The target is a DUF2017 family protein from an Actinomycetes bacterium.

Target sequence: MGHDAAGQVVGRRIRRHRKGHVIVDLDEHERRILRDLAEQLRALLLDGSEPSLRRLFPTAHPDDEVKEREYQSLVHDNLLEHRLATLDEFEATLDAATLTVAQTERWMTALNDLRLVLGTLLDVSEDSVEFDPDAEDAFSQAVYHFLGGLLEQVVDVLFSTLPPPAK

Starting binder sequence: DEEEKILFLAYYYAQLQEAIDLLNFAIRRMKRKLRRLEEEGDDKKKKKRGAKRVIDQLERFLQYFKEQLEILKEELEEAEEEEER

Predicted complex (target, then binder):
């Protein structure tokens, strides 16, 4: 029931109650980490020049620089507004013991945004599972694995009970 | 009105790319968990069945979103070409 050797989340922290709401079993320290990360992401988004944000604005025209620049000019502000609004909702619910399904969807988006940015900053493979407690960035890597574990559980809660998509 | 269509298509296309990336991440991670459970033997049989069920569900959503992404990319490119005329 504790953490594994890498400090990853072990045990069920996000689960769906039979009545339909989502239970969040995080302690105050863990919730503080998430709040601090959300605040840092907001600052990066508002600054706008940070290379670590590149995965939040994926390309559509990788082989056509002119079309890609036009595409990004169209989509950038809407994606930015969406991510800032999502962070607002995530932060507003960070102390809650339970979430609605809609609030859990906002958590899914926020956790994924945090994962993508932190993963870019750490230059980690998504297949990386090794934790080196002596590395200079050991704390940040532990946080990255924590985010991955939480995100996996949120996805499980949201998707495991849905009917398959229609063909 | 063509400009509004392009904006809608571009925004929705970006959201589908995000969903596909997220599903790939979750599936890869859950497959690693399943592999570890298989190494632990039969006393984890209920957990193995649960993990396989979730992975199957996520893969169905992933395939559906990939199909929608292809359709949306074609619509976006077509709308972009109309605007250039």
């Amino acid at each position: 029931m504790g953490h594994d050797a890498a400090g990853q989340v072990v045990g069920r922290r996000i689960r769906r109650h039979r009545k339909g709401h989502v239970i969040v079993d995080l302690d105050e320290h863990e919730r503080r980490i998430l709040r601090d990360l959300a605040e840092q992401l907001r600052a990066l988004l508002l600054d706008g020049s940070e290379p670590s944000l590149r995965r939040l604005f994926p390309t559509a025209h990788p082989d056509d620089e002119v079309k890609e620049r036009e595409y990004q000019s169209l989509v950038h502000d809407n994606l930015l507004e969406h991510r800032l609004a999502t962070l607002d909702e995530f932060e507003a619910t960070l102390d809650a013991a339970t979430l609605t399904v809609a609030q859990t969807e906002r958590w899914m988006t926020a956790l994924n945004d945090l994962r993508l940015v932190l993963g870019t900053l750490l230059d980690v493979s998504e297949d990386s599972v090794e934790f080196d407690p002596d590395a200079e960035d050991a704390f940040s890597q532990a946080v990255y694995h924590f985010l991955g574990g939480l995100l996996e559980q949120v996805v499980d809660v949201l998707f495991s009970t849905l009917p398959p998509p229609a063909k | 009105d063509e400009e509004e269509k392009i904006l809608f298509l571009a925004y929705y296309y970006a959201q589908l790319q995000e969903a596909i990336d997220l599903l790939n991440f979750a599936i890869r991670r859950m497959k690693r968990k399943l592999r570890r459970l298989e190494e632990e033997g039969d006393d984890k049989k209920k957990k193995k069945r649960g993990a396989k069920r979730v992975i199957d569900q996520l893969e169905r959503f992933l395939q559906y979103f990939k199909e929608q992404l292809e359709i949306l990319k074609e619509e976006l490119e077509e709308a972009e070409e109309e605007e250039e005329r």

Every structure and outcome here comes from computational prediction, and none from an experiment.

## Design 1: position 25

F25->H comes out far behind the starting binder, the first reference, in the prediction. Binder F25, on helix 1, lies against target R115, G148 and L151. With the smaller, more polar histidine, the binder cannot be placed reliably, which suggests that this patch favors a nonpolar ring. The mutation is dropped.

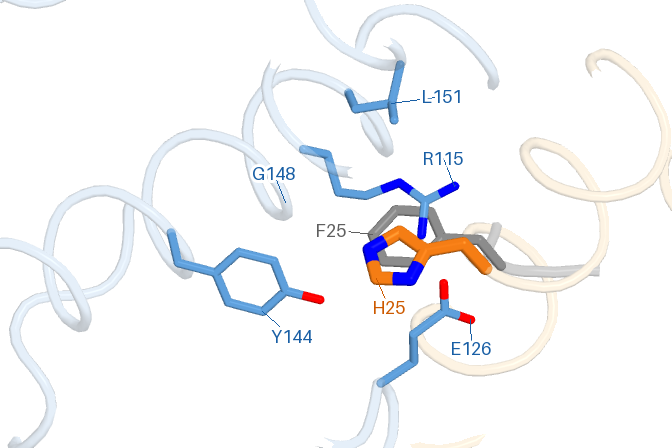
F25->H overlaid on the reference pose, with the old side chain gray, the new one orange, and target residues including R115, G148 and L151 blue. Throughout, dashed lines are the polar contacts of just the one model drawn; the discussion ignores those that don't recur across predictions.

## Design 2: positions 21 and 81

D21->S + E81->R is predicted to diminish binding sharply. Binder D21 forms salt bridges with target R55 and R115, whereas the short, neutral serine finds no lasting partner. Binder position 81 has none before or after. The lost charge pairing is the likelier cause, though neither mutation is tested alone. The reference stands.

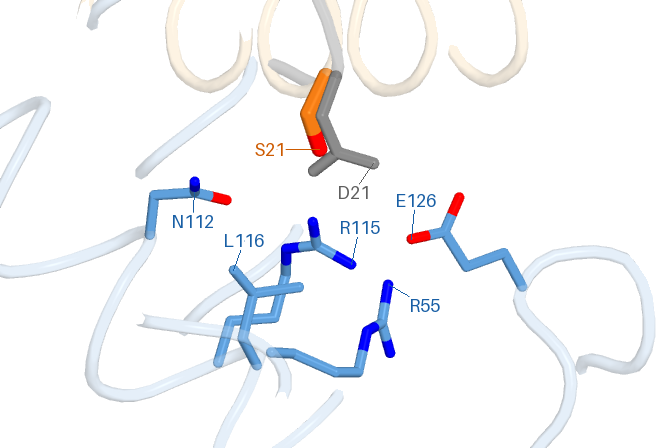
D21->S with target R55, N112 and R115.

## Design 3: position 80

With E80->I, predicted binding is greatly reduced. Binder E80, on helix 2, hydrogen-bonds to target H61. Isoleucine cannot make that bond and only grazes target Y71, while binder A10 loses its backbone hydrogen bond to the same tyrosine. The site appears to need a polar partner, and E80 stays.

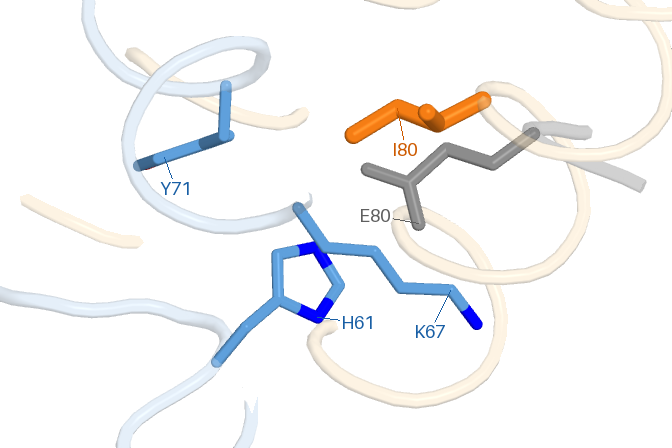
E80->I beside target H61, K67 and Y71.

## Design 4: positions 3 and 18

E3->K + E18->D comes out ahead in the prediction. Binder K3 reaches target L74, which the glutamate did not. The shorter D18 retains the salt bridge to target R83 and still sits near the like-charged target D113. Binder Y13 gains contacts with target P58 and the T59 backbone, although binder A10 and Y11 lose some of theirs. Helix 1 may settle more favorably, but neither mutation can be credited alone. Both enter the new reference.

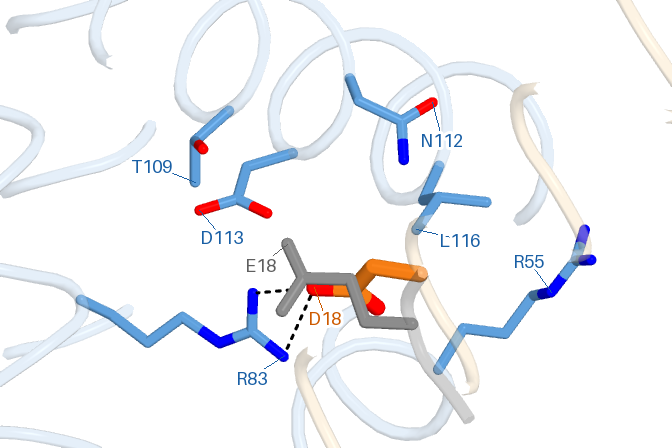
E18->D with target R55, R83 and D113.

## Design 5: positions 29 and 57

R29->Q + Q57->D is predicted to impair binding severely. Binder Q29 still touches target E152 but lacks arginine's salt bridge. Binder Q57 hydrogen-bonds to the backbone of target F159 and L162, and aspartate, which has no side-chain donor, loses both bonds. Either loss could explain the result, and the pair is discarded.

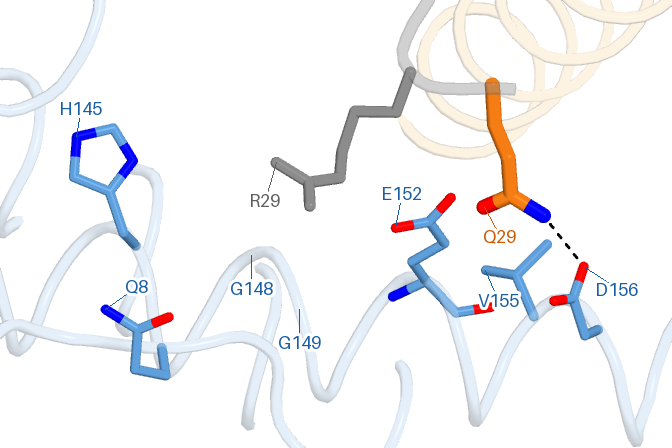
R29->Q near target G148, E152 and D156.

## Design 6: positions 11 and 61

Predicted binding is reduced by Y11->F + F61->Y. Binder residue 11 touches target H82 either way. Binder Y61 gains a hydrogen bond to the backbone of target P163 but leaves target F159, and binder L22 and A26 lose contact with target V155. The new bond may not repay the lost nonpolar contact. Neither mutation is kept.

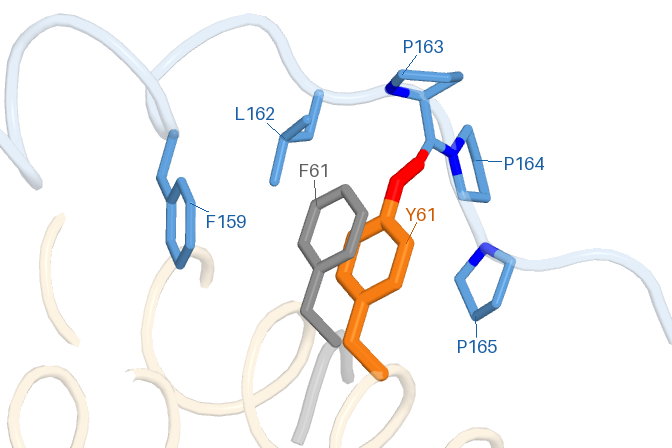
F61->Y among target F159, L162, P163 and P165.

## Design 7: positions 33 and 77

K33->N + E77->K leaves predicted binding essentially unchanged. At binder position 33, a salt bridge to target E152 becomes a hydrogen bond, and at position 77 the charge reversal removes a bridge to target K67. Both bridges seem dispensable, perhaps because exposed ion pairs often contribute little. The reference is retained.

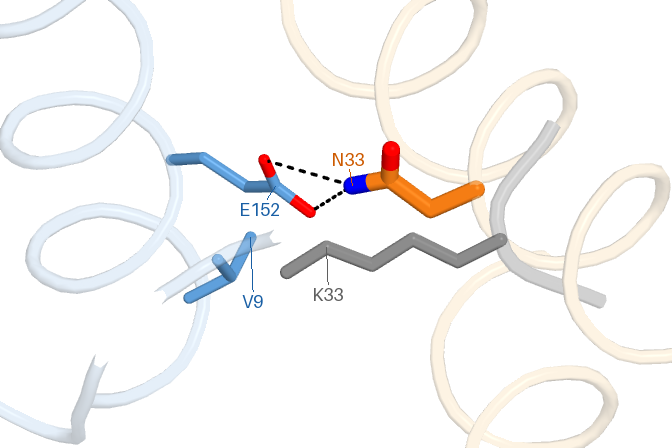
K33->N with target V9 and E152.

## Design 8: position 25

F25->H, now made on design 4, falls far behind in the prediction. Binder H25 keeps phenylalanine's contacts with target R115 and G148 and adds a hydrogen bond to the G148 backbone, while binder Q57 loses its bond to target F159. The contacts hardly explain so large a drop, which may reflect the cost of burying a polar ring. F25 stays.

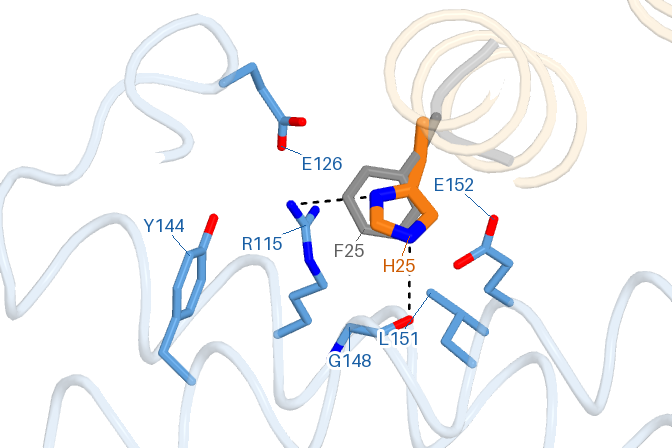
F25->H beside target R115, G148, L151 and E152.

## Design 9: positions 18 and 57

D18->T + Q57->V is predicted to diminish binding. Binder T18 offers target R83 a neutral hydrogen bond in place of a salt bridge. Binder V57 merely brushes target F159 and L162, unable to bond to their backbone as glutamine does. Removing the charge near target D113 apparently does not offset these losses, so design 4 remains the reference.

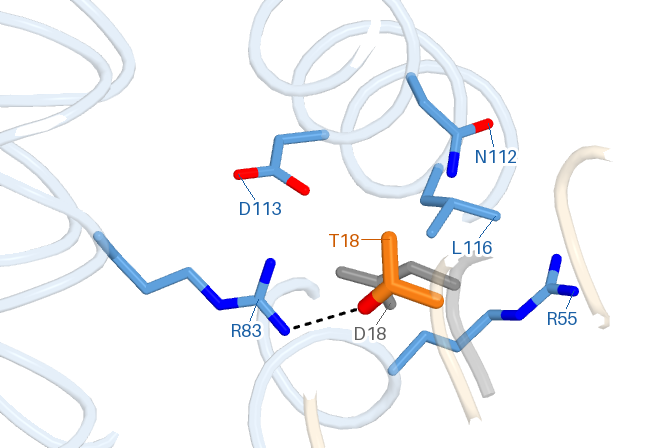
D18->T with target R83, N112 and D113.

## Design 10: positions 25 and 60

With F25->H + R60->A, predicted binding is sharply reduced. In the reference, binder F25 meets target R115 and G148, and binder R60 rests against target P164. The variant has no dependable placement from which to read contacts. Histidine alone causes a large drop in design 8, so the effect of alanine remains unknown. Both are dropped.

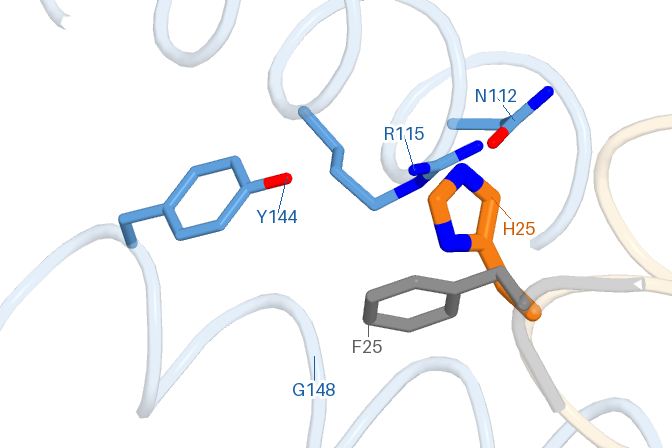
F25->H superimposed on the reference pose, with target R115, Y144 and G148.

## Design 11: positions 14 and 57

A14->M + Q57->K is predicted to boost binding. Binder M14 keeps alanine's contacts with target P58 and L79 and extends to R83. Binder K57 hydrogen-bonds to the backbone of target S160 as well as F159 and L162, and touches P164. Methionine plausibly fills spare room, while lysine's positive tip suits the carbonyls exposed at the end of a target helix. Their shares cannot be separated, and both pass into the new reference.

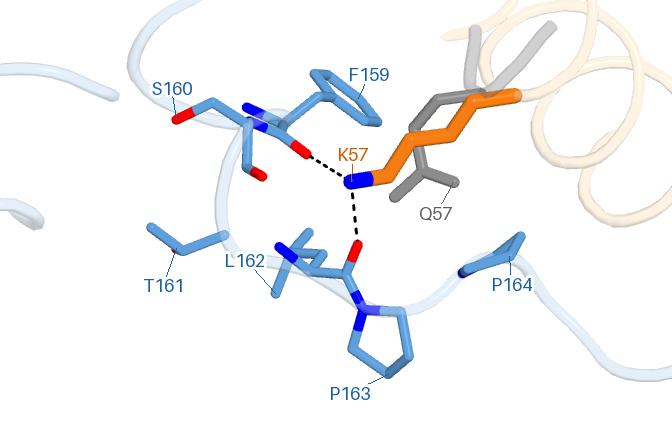
Q57->K with target F159, S160, L162 and P164.

## Design 12: position 22

Predicted binding is improved by L22->I. Binder L22 touches target M108, N112, L151 and V155, while isoleucine keeps only M108 and N112. Elsewhere, binder F25 gains target E152 and binder R60 gains target P165, while binder F65 leaves target F159. The local contacts do not explain the improvement, though the branched side chain may let its neighbors seat better. This design becomes the reference.

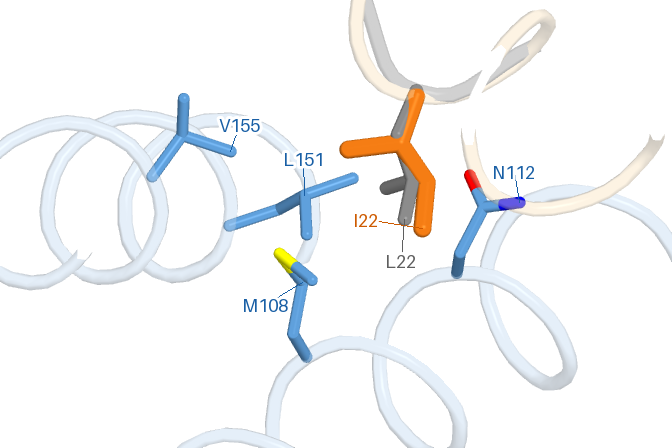
L22->I among target M108, N112, L151 and V155.

## Design 13: position 7

L7->I comes out about level with the reference in the prediction. Binder residue 7 stays against target L74 and trades target V75 for N78. Binder E80 also gains a salt bridge to target K67, with no evident benefit. Either nonpolar shape seems acceptable here, and L7 is retained.

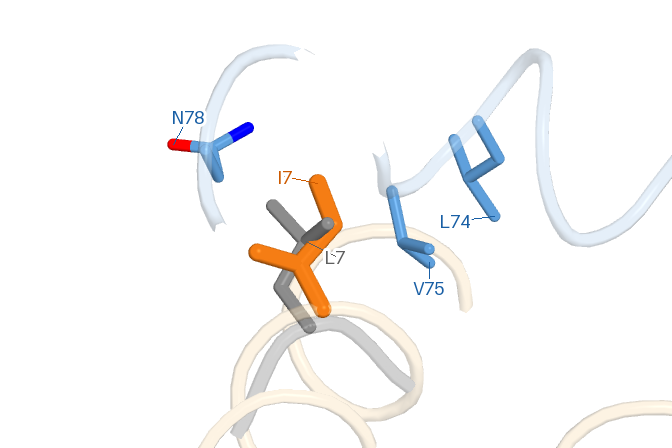
L7->I beside target L74, V75 and N78.

## Design 14: positions 7 and 29

L7->I + R29->M is predicted to impair binding. Isoleucine repeats its contacts from design 13, where it is neutral, which points to methionine. Binder M29 touches target E152 without a salt bridge, and binder D21 loses its bridge to target R115. Binder R32 picks up a bridge to E152, apparently without making up the difference. Neither mutation is kept.

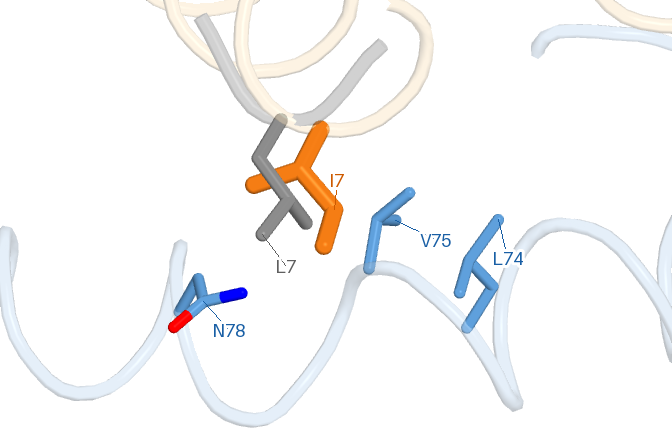
L7->I in the double mutant, with target L74, V75 and N78.

## Design 15: position 11

With Y11->L, predicted binding is about unchanged. Binder L11 keeps tyrosine's contact with target H82 and adds target L79. An aromatic ring therefore seems unnecessary here, but leucine brings no clear advantage and is not adopted.

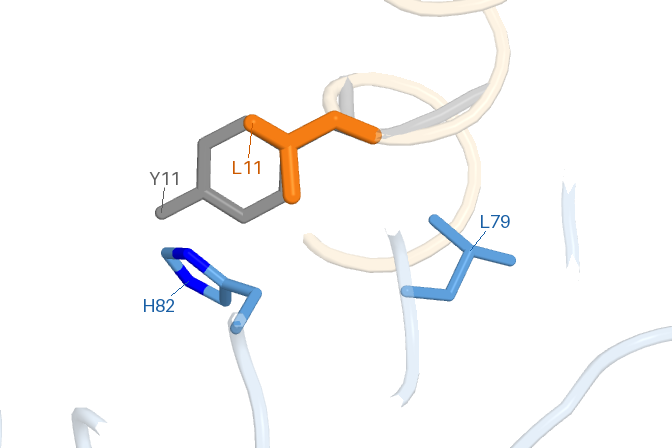
Y11->L with target L79 and H82.

## Design 16: positions 7 and 19

L7->I + A19->M makes no clear difference to predicted binding. Binder I7 again exchanges target V75 for N78. Binder M19 reaches target M108 and F159, where alanine had no stable partner. Added nonpolar contact does not necessarily pay, and the reference stands.

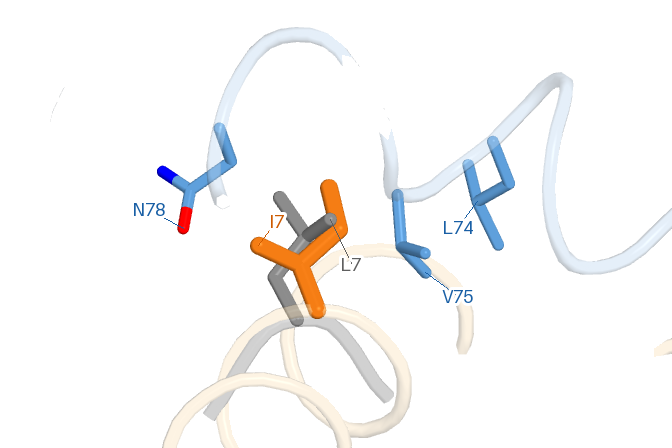
L7->I near target L74, V75 and N78.

## What the predictions favor

The best overall is design 12, which carries E3->K + A14->M + E18->D + L22->I + Q57->K. It comes out far ahead of the starting binder in the prediction, with a confidently modelled interface.

Final binder sequence: DEKEKILFLAYYYMQLQDAIDILNFAIRRMKRKLRRLEEEGDDKKKKKRGAKRVIDKLERFLQYFKEQLEILKEELEEAEEEEER

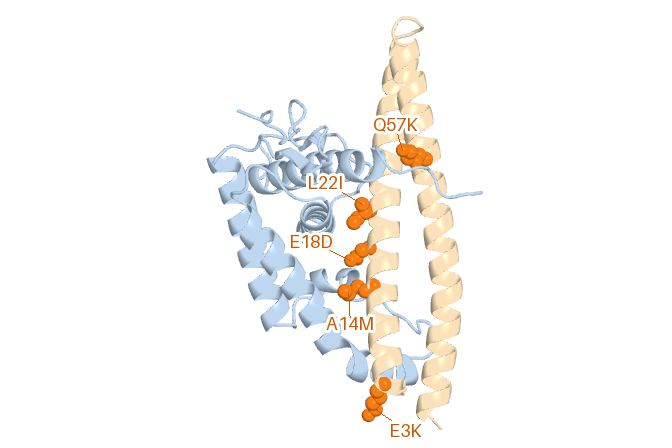
The final complex, with the target pale blue, the binder pale orange and the side chains that differ from the start as orange spheres.

On binder helix 1, the predictions favor charges that complement the target: an acid at 21 for target R55 and R115, an acid at 18 for target R83, and arginine at 29 for target E152. Among these they favor nonpolar side chains: phenylalanine at 25 against target R115 and G148, isoleucine at 22 against target M108 and N112, and methionine at 14 against target P58 and L79. On helix 2, they favor glutamate at 80 for target H61, a donor such as lysine at 57 for the backbone around target F159, and probably phenylalanine at 61. The preferences at 22, 25 and 80 rest on single mutations, while the others are inferred from pairs.

Binder positions 7, 11, 19, 33 and 77 appear more tolerant. The predictions argue against histidine at 25, isoleucine at 80 and, less directly, aspartate or valine at 57 and neutral replacements at 18, 21 and 29.